Side-chain swaps in a minibinder against a Spiroplasma PadR regulator

The target was the regulatory protein PadR, a PadR family transcriptional regulator from Spiroplasma, or possibly one domain of it: MDVQLKKGVIELVILKMLNKQDMYGYEINNQINTRLEINKSTVYAILQKLIINNYCEIFIGELSDGPIRKYYRLTEKGKAYLENLEGEWKKFMHKVQDLLKCDY

The starting design was a 66-residue minibinder: PSPEEILEEFERLLENGNYDEGIEAIIETASKEEVAELADAVEDPKYKRIFETLIEFKEDMFEDEE

This is the structural model for those sequences.
Amino acid sequence: MDVQLKKGVIELVILKMLNKQDMYGYEINNQINTRLEINKSTVYAILQKLIINNYCEIFIGELSDGPIRKYYRLTEKGKAYLENLEGEWKKFMHKVQDLLKCDY
Amino acid sequence: PSPEEILEEFERLLENGNYDEGIEAIIETASKEEVAELADAVEDPKYKRIFETLIEFKEDMFEDEE
Repeated sequence: MDVQLKKGVIELVILKMLNKQDMYGYEINNQINTRLEINKSTVYAILQKLIINNYCEIFIGELSDGPIRKYYRLTEKGKAYLENLEGEWKKFMHKVQDLLKCDY
Repeated sequence: PSPEEILEEFERLLENGNYDEGIEAIIETASKEEVAELADAVEDPKYKRIFETLIEFKEDMFEDEE
């Protein structure tokens, strides 16, 4: 599998998760690691890129009843980036599905 | 590896367009203390911000192992 393609999907997943709710870092890693078998270093490398590009930011506090920890949330720029990225992935997947349905 | 060697490796990877690979390498090979030393020693605000963020990740990874 192409590593760059795989990282693009993981980036989309992280953005979608954070758009749904703010999350602690270990929660993001747990959900991705257990479902997609992606190591923690790759997940954090993607998070680092999102933070440096100002798509995501770190806040200190507590979510609900959790301990005081650092959590991640999307910026307005990050929400716009997600919208564009998701649209591009949907178009790509539609093209792939069309090709897979072709019988020759 | 010394903090200087870690920084040189990271800069080399960046120059070749390998940002993700450079971050992964630091996460996998440097201790939290080594990253903290880099964050304190580096003067460039861009690199300082990068290394400070990696300290946060190291704390998350350490807690997750328990």

The site lay mainly on the target's helices. Binder helix 2 faced target Lys7, Ser41, Thr42, Ala45 and Lys49, while helix 4 reached target Ile51, Ile52 and the strand bearing Lys70 and Tyr72. Both helices touched target Tyr44 and Gln48.

All structures and binding outcomes here were computed, not measured. Each step altered the best design so far, called the reference, and every swap was made in the binder.

Step 1. The binder with Asp20→Gln and Thr53→Tyr was predicted to underperform the reference. Asp20 had formed a salt bridge with target Lys49, and Thr53 had rested against target Gln48 and Ile51. The variant could not be placed reliably on the target, so the lost charge and the added bulk both remained possible causes. Neither swap was kept.

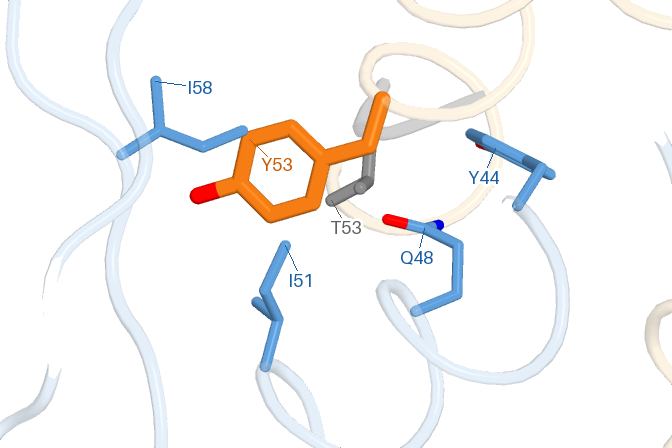
Thr53→Tyr, with the old side chain in gray, the new one in orange, and target Tyr44, Gln48, Ile51 and Ile58 in blue. These views use one predicted model apiece and draw its polar contacts as dashes; the text counts only contacts that most of the models share.

Step 2. For Glu24→Arg with Asp60→Ala, predicted binding deteriorated. Glu24 had paired with target Lys7 and hydrogen-bonded to target Thr42, while Asp60 had touched target Tyr44 and hydrogen-bonded to target Tyr72. No trustworthy complex emerged, and the pair was dropped. Arginine beside a lysine may have been repelled, but the swaps were not tested separately.

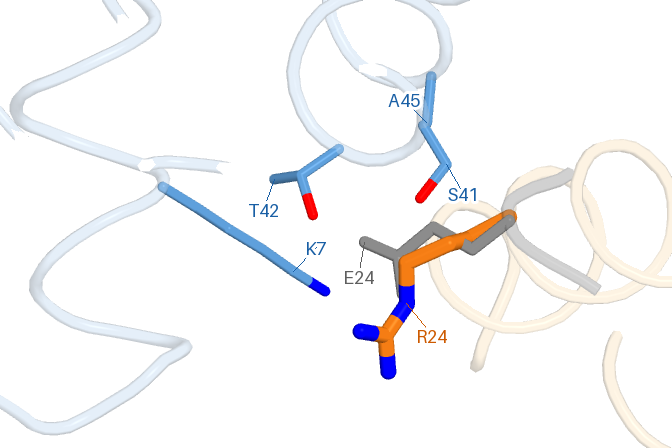
Glu24→Arg beside target Lys7, Ser41, Thr42 and Ala45.

Step 3. Introducing Phe57→Leu gave much tighter predicted binding. In helix 4, the phenylalanine had contacted target Tyr44, Leu47, Gln48, Ile51 and Tyr72; of these, leucine retained Tyr44, Gln48 and Tyr72. Among other shifts, binder Asp60 gained a hydrogen bond to target Tyr44, and the backbone of binder Glu56 gained one to target Lys70. The smaller side chain perhaps let the helix settle more comfortably. This variant became the reference.

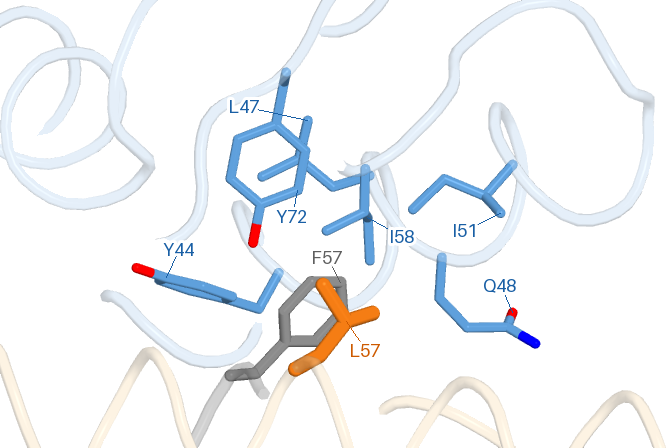
Phe57→Leu among target Tyr44, Leu47, Gln48, Ile51 and Tyr72.

Step 4. Between the reference and the variant with Ile27→Thr and Glu56→Trp, the better predicted binder was the reference, by far. Ile27 had lain against target Ser41, Tyr44 and Ala45, and Glu56 had made its backbone bond to target Lys70. The variant's placement was uncertain. Either a polar group in a nonpolar contact or a bulky indole could have disturbed the fit.

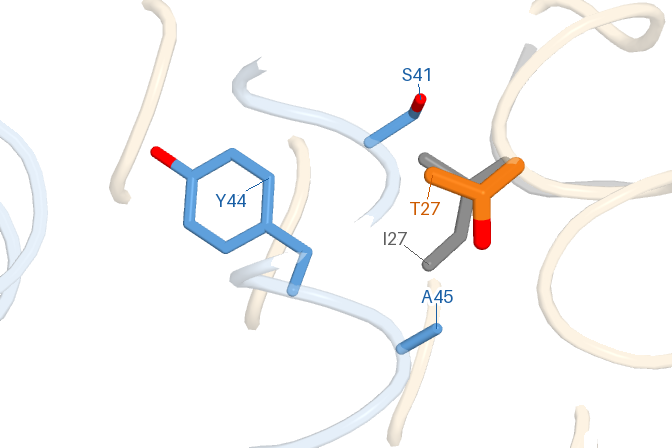
Ile27→Thr with target Ser41, Tyr44 and Ala45.

Step 5. The binder with Met61→Glu was predicted to fall far short of the reference. Like methionine, the glutamate in helix 4 touched target Lys40 and Tyr44, and it added a salt bridge to that lysine. However, binder Asp60 lost contact with target Tyr44, and the backbone bond to target Lys70 disappeared. The new ion pair apparently could not repay the cost of setting a charge against an aromatic ring and beside another acid.

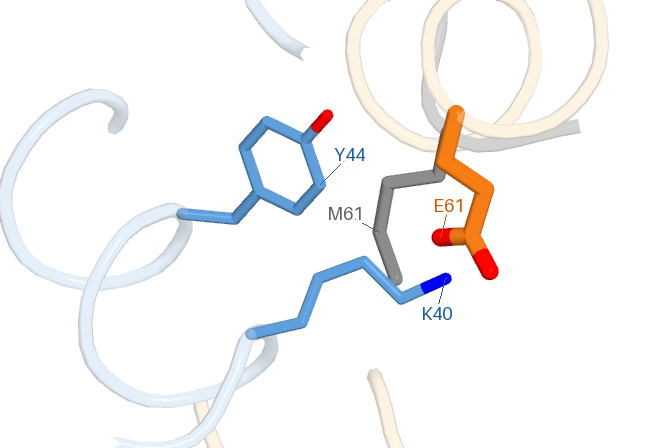
Met61→Glu with target Lys40 and Tyr44.

Step 6. With Tyr19→Phe, modelled binding deteriorated. Both rings, projecting from helix 2, leaned on target Lys49, but only tyrosine had the hydroxyl to hydrogen-bond with target Gln48. Losing that bond probably outweighed the packing gained elsewhere, and tyrosine stayed.

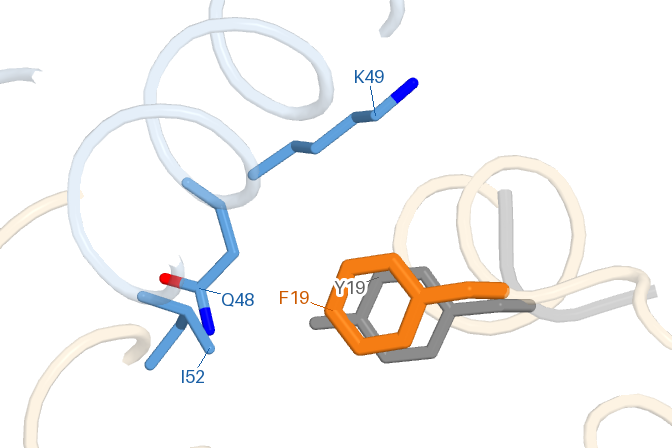
Tyr19→Phe near target Gln48, Lys49 and Ile52.

Step 7. Introducing Glu28→Ser and Met61→Asp gave much looser predicted binding. Glu28 in helix 2 had hydrogen-bonded to target Ser41, and Met61 had covered target Lys40 and Tyr44. There was no dependable model of the new contacts. An acid at position 61 echoed step 5, though serine's shorter reach may also have mattered.

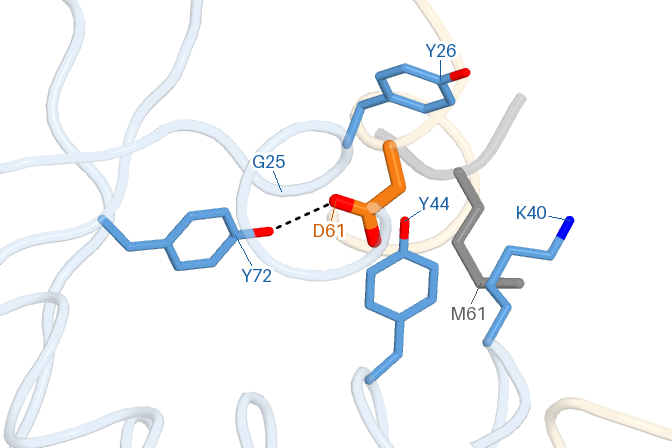
Met61→Asp near target Tyr26, Lys40, Tyr44 and Tyr72.

Step 8. Of the reference and the variant with Leu54→Thr and Glu56→Ile, the better predicted binder was the variant. In helix 4, Leu54 had simply touched target Gln48, whereas threonine hydrogen-bonded to it. Position 56 exchanged its backbone bond to target Lys70 for packing against that residue. A hydroxyl suits a glutamine amide and isoleucine suits a lysine's hydrocarbon stem, so either might have helped. Both were carried forward.

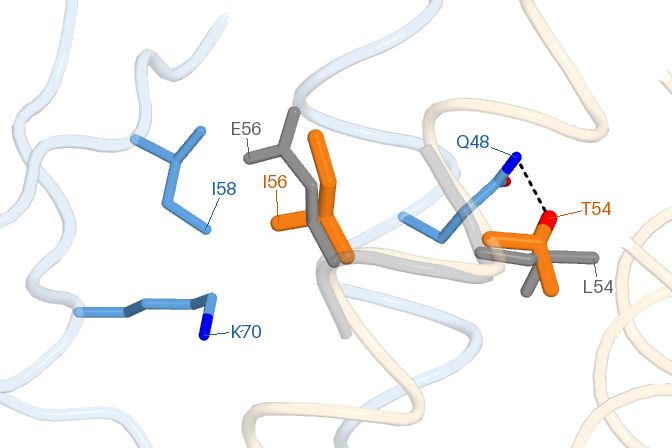
Glu56→Ile and Leu54→Thr with target Gln48, Ile58 and Lys70.

Step 9. The binder with Glu21→Lys and Glu65→Leu roughly matched the reference in predicted binding. Glu21 in helix 2 had hydrogen-bonded to target Gln4 and paired with target Lys7, while Glu65 in the terminal loop had paired with target Lys40. The replacements only grazed those lysines. These salt bridges seemed to contribute little, as is common for ion pairs exposed to water. The reference was unchanged.

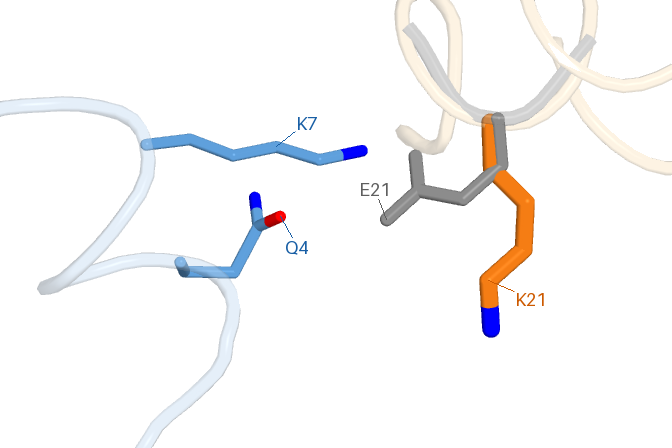
Glu21→Lys beside target Gln4 and Lys7.

Step 10. For Glu24→Ala with Arg49→Phe, computed binding deteriorated sharply. Glu24 had linked target Lys7, Ser41 and Thr42. Arg49 in helix 4 had hydrogen-bonded to target Asn54 and to the backbone of target Ile51 and Ile52. Neither new side chain could supply such bonds, which plausibly explained why no convincing bound arrangement was found.

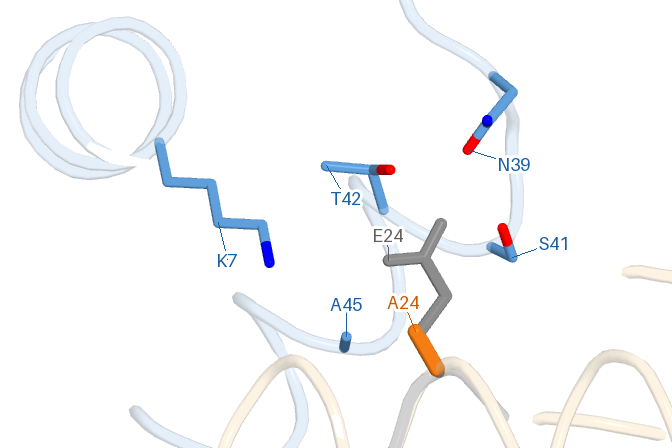
Glu24→Ala near target Lys7, Ser41, Thr42 and Ala45.

Step 11. Introducing Ile23→Gly and Met61→Ile led to far looser modelled binding. Ile23 in helix 2 had sat against target Ala45 and Gln48; glycine scarcely reached the latter, and binder Tyr19 lost its hold on target Gln48 and Lys49. Ile61 still met target Lys40 and Tyr44, though no longer Ser41. Glycine, which leaves a gap and favors helices poorly, was the likelier cause, but this step did not isolate it.

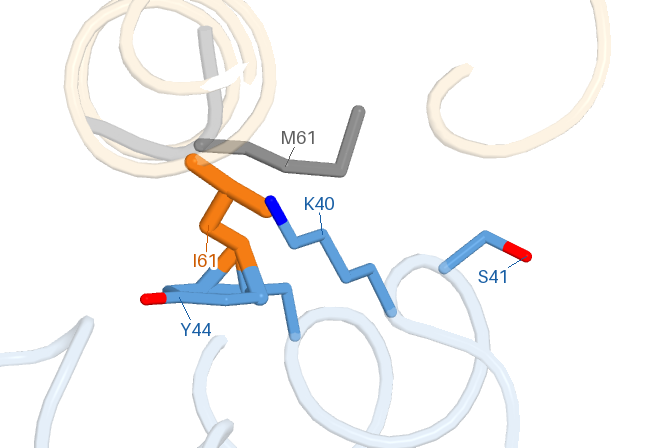
Met61→Ile with target Lys40, Ser41 and Tyr44.

Step 12. Between the reference and the variant with Asp20→Ile and Ile27→Leu, the predictions favored the variant. Asp20 had touched target Lys7 and formed a salt bridge with target Lys49. Isoleucine gave up the bridge but touched both lysines and also reached target Ala45 and Ile46. Leu27 kept the partners of Ile27, target Ser41, Tyr44 and Ala45. Broader nonpolar coverage from position 20 was one plausible reason, and a better fit at 27 another. Both swaps entered the reference.

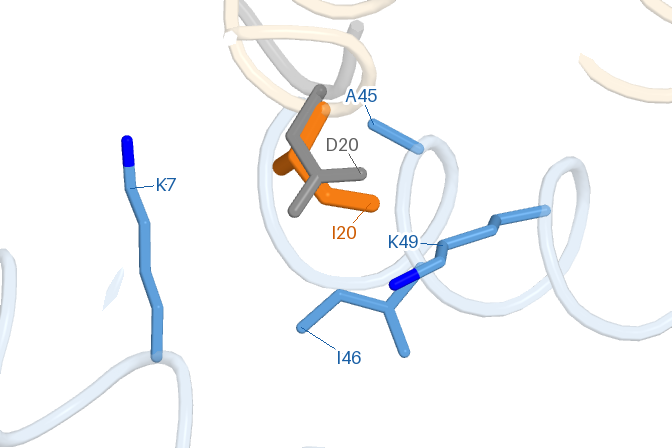
Asp20→Ile among target Lys7, Ala45, Ile46 and Lys49.

Step 13. The binder with Glu28→Gln and Asp60→Tyr was predicted to underperform the reference by a wide margin. Glu28 had hydrogen-bonded to target Ser41, while Asp60 had nestled against target Tyr44 and Lys70 and bonded to target Tyr72. The new complex was too uncertain to interpret. A large ring might have crowded that cluster, although the pair also removed two negative charges facing a lysine-rich site.

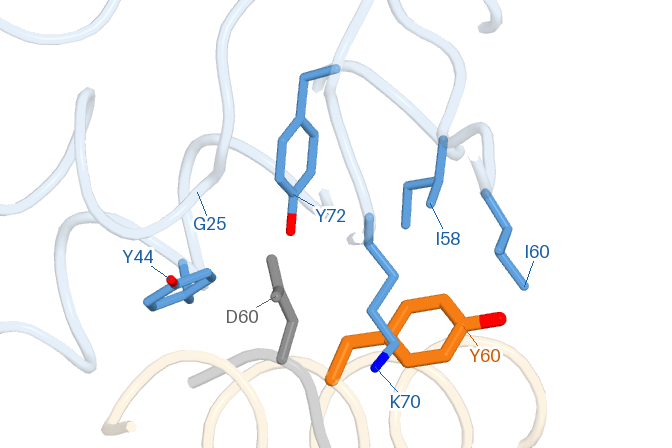
Asp60→Tyr near target Tyr44, Ile58, Lys70 and Tyr72.

Step 14. With Asp60→Ala and Glu65→Gln, predicted binding held about steady. Ala60 kept only the contact with target Tyr44, and Gln65 lost the salt bridge to target Lys40. Binder Asp64 gained packing and a hydrogen bond with target Tyr44, perhaps in compensation. The reference stayed, but this tolerance of alanine cast suspicion on Glu24→Arg in step 2, albeit in a different background.

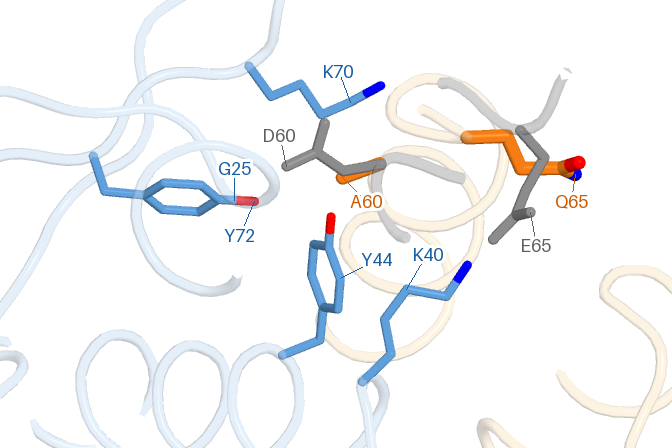
Asp60→Ala and Glu65→Gln with target Lys40, Tyr44, Lys70 and Tyr72.

Step 15. Introducing Ile23→Ala gave looser computed binding. Alanine still touched target Ala45 but no longer reached target Gln48. Binder Leu27 also parted from target Ser41, and binder Thr53 from target Gln48. Although other contacts formed farther along helix 4, this single swap suggested that isoleucine's bulk helped to seat both helices.

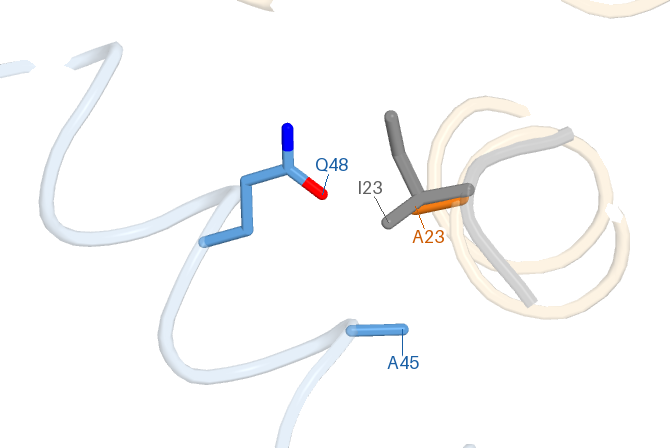
Ile23→Ala beside target Ala45 and Gln48.

Step 16. Of the reference and the variant with Leu27→Arg and Met61→Gln, the reference was expected to bind far better. Arg27 kept target Tyr44 but lost leucine's contacts with target Ser41 and Ala45, and binder Tyr19 let go of target Gln48. Gln61 touched the same residues as methionine. Both swaps brought polar groups against target Tyr44, which appeared to prefer hydrocarbon at these positions.

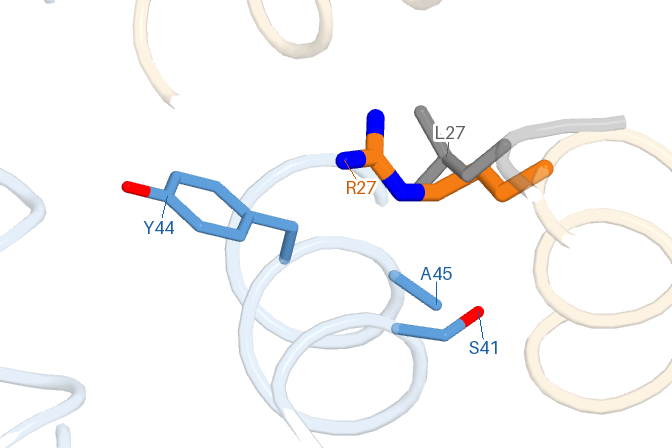
Leu27→Arg with target Ser41, Tyr44 and Ala45.

Step 17. The binder with Ile23→Gly and Asp64→Phe was predicted to trail the reference badly. In the terminal loop, Phe64 kept aspartate's contact with target Tyr26 and added target Arg69. Gly23, however, merely brushed target Ala45 and Gln48, which also lost their contacts with binder Ile20 and Tyr19, respectively. The resemblance to step 11 again pointed toward glycine, without clearing phenylalanine.

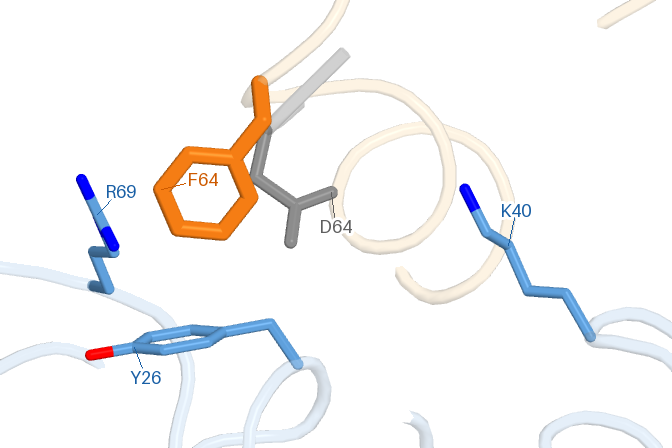
Asp64→Phe near target Tyr26, Lys40 and Arg69.

Step 18. For Asp64→Met, modelled binding was essentially steady. Methionine left target Tyr26 and made only glancing contact with target Arg69, while binder Glu65 lost its salt bridge to target Lys40. The loop's contacts again seemed dispensable, and the swap was not adopted.

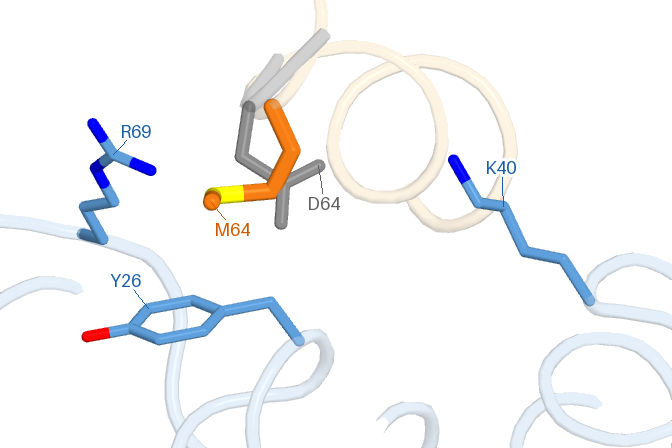
Asp64→Met near target Tyr26, Lys40 and Arg69.

The best design was the reference established in step 12, which was predicted to bind far better than the start. It carried Asp20→Ile, Ile27→Leu, Leu54→Thr, Glu56→Ile and Phe57→Leu: PSPEEILEEFERLLENGNYIEGIEAILETASKEEVAELADAVEDPKYKRIFETTIILKEDMFEDEE

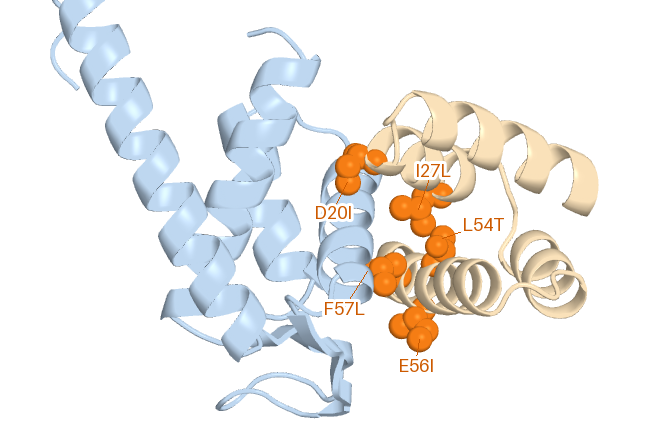
The final complex, with the target in pale blue, the binder in pale orange, and side chains that differ from the start as orange spheres.

Overall, the predictions favored medium-sized nonpolar side chains over the target helix bearing Tyr44, Ala45 and Gln48. On the binder these were Ile20, Ile23, Leu27, Leu57 and Met61, with Ile56 against target Lys70 nearby. Single swaps supported leucine over phenylalanine at 57, isoleucine over alanine at 23, and methionine over glutamate at 61. The gains at 20 and 27, and at 54 and 56, were seen only in pairs.

Around this core, the predictions favored hydrogen bonds to target Gln48 from binder Tyr19 and possibly Thr54. On evidence from paired swaps alone, they also favored keeping binder Glu24, Glu28 and Arg49 with their polar partners. Binder positions 21, 64 and 65 tolerated some change, and 60 accepted alanine. The choices to avoid were small residues at 23, an acid at 61, and probably polar residues at 27 or tyrosine at 53 or 60. In these models, a well-fitted nonpolar core counted for more than salt bridges at the rim.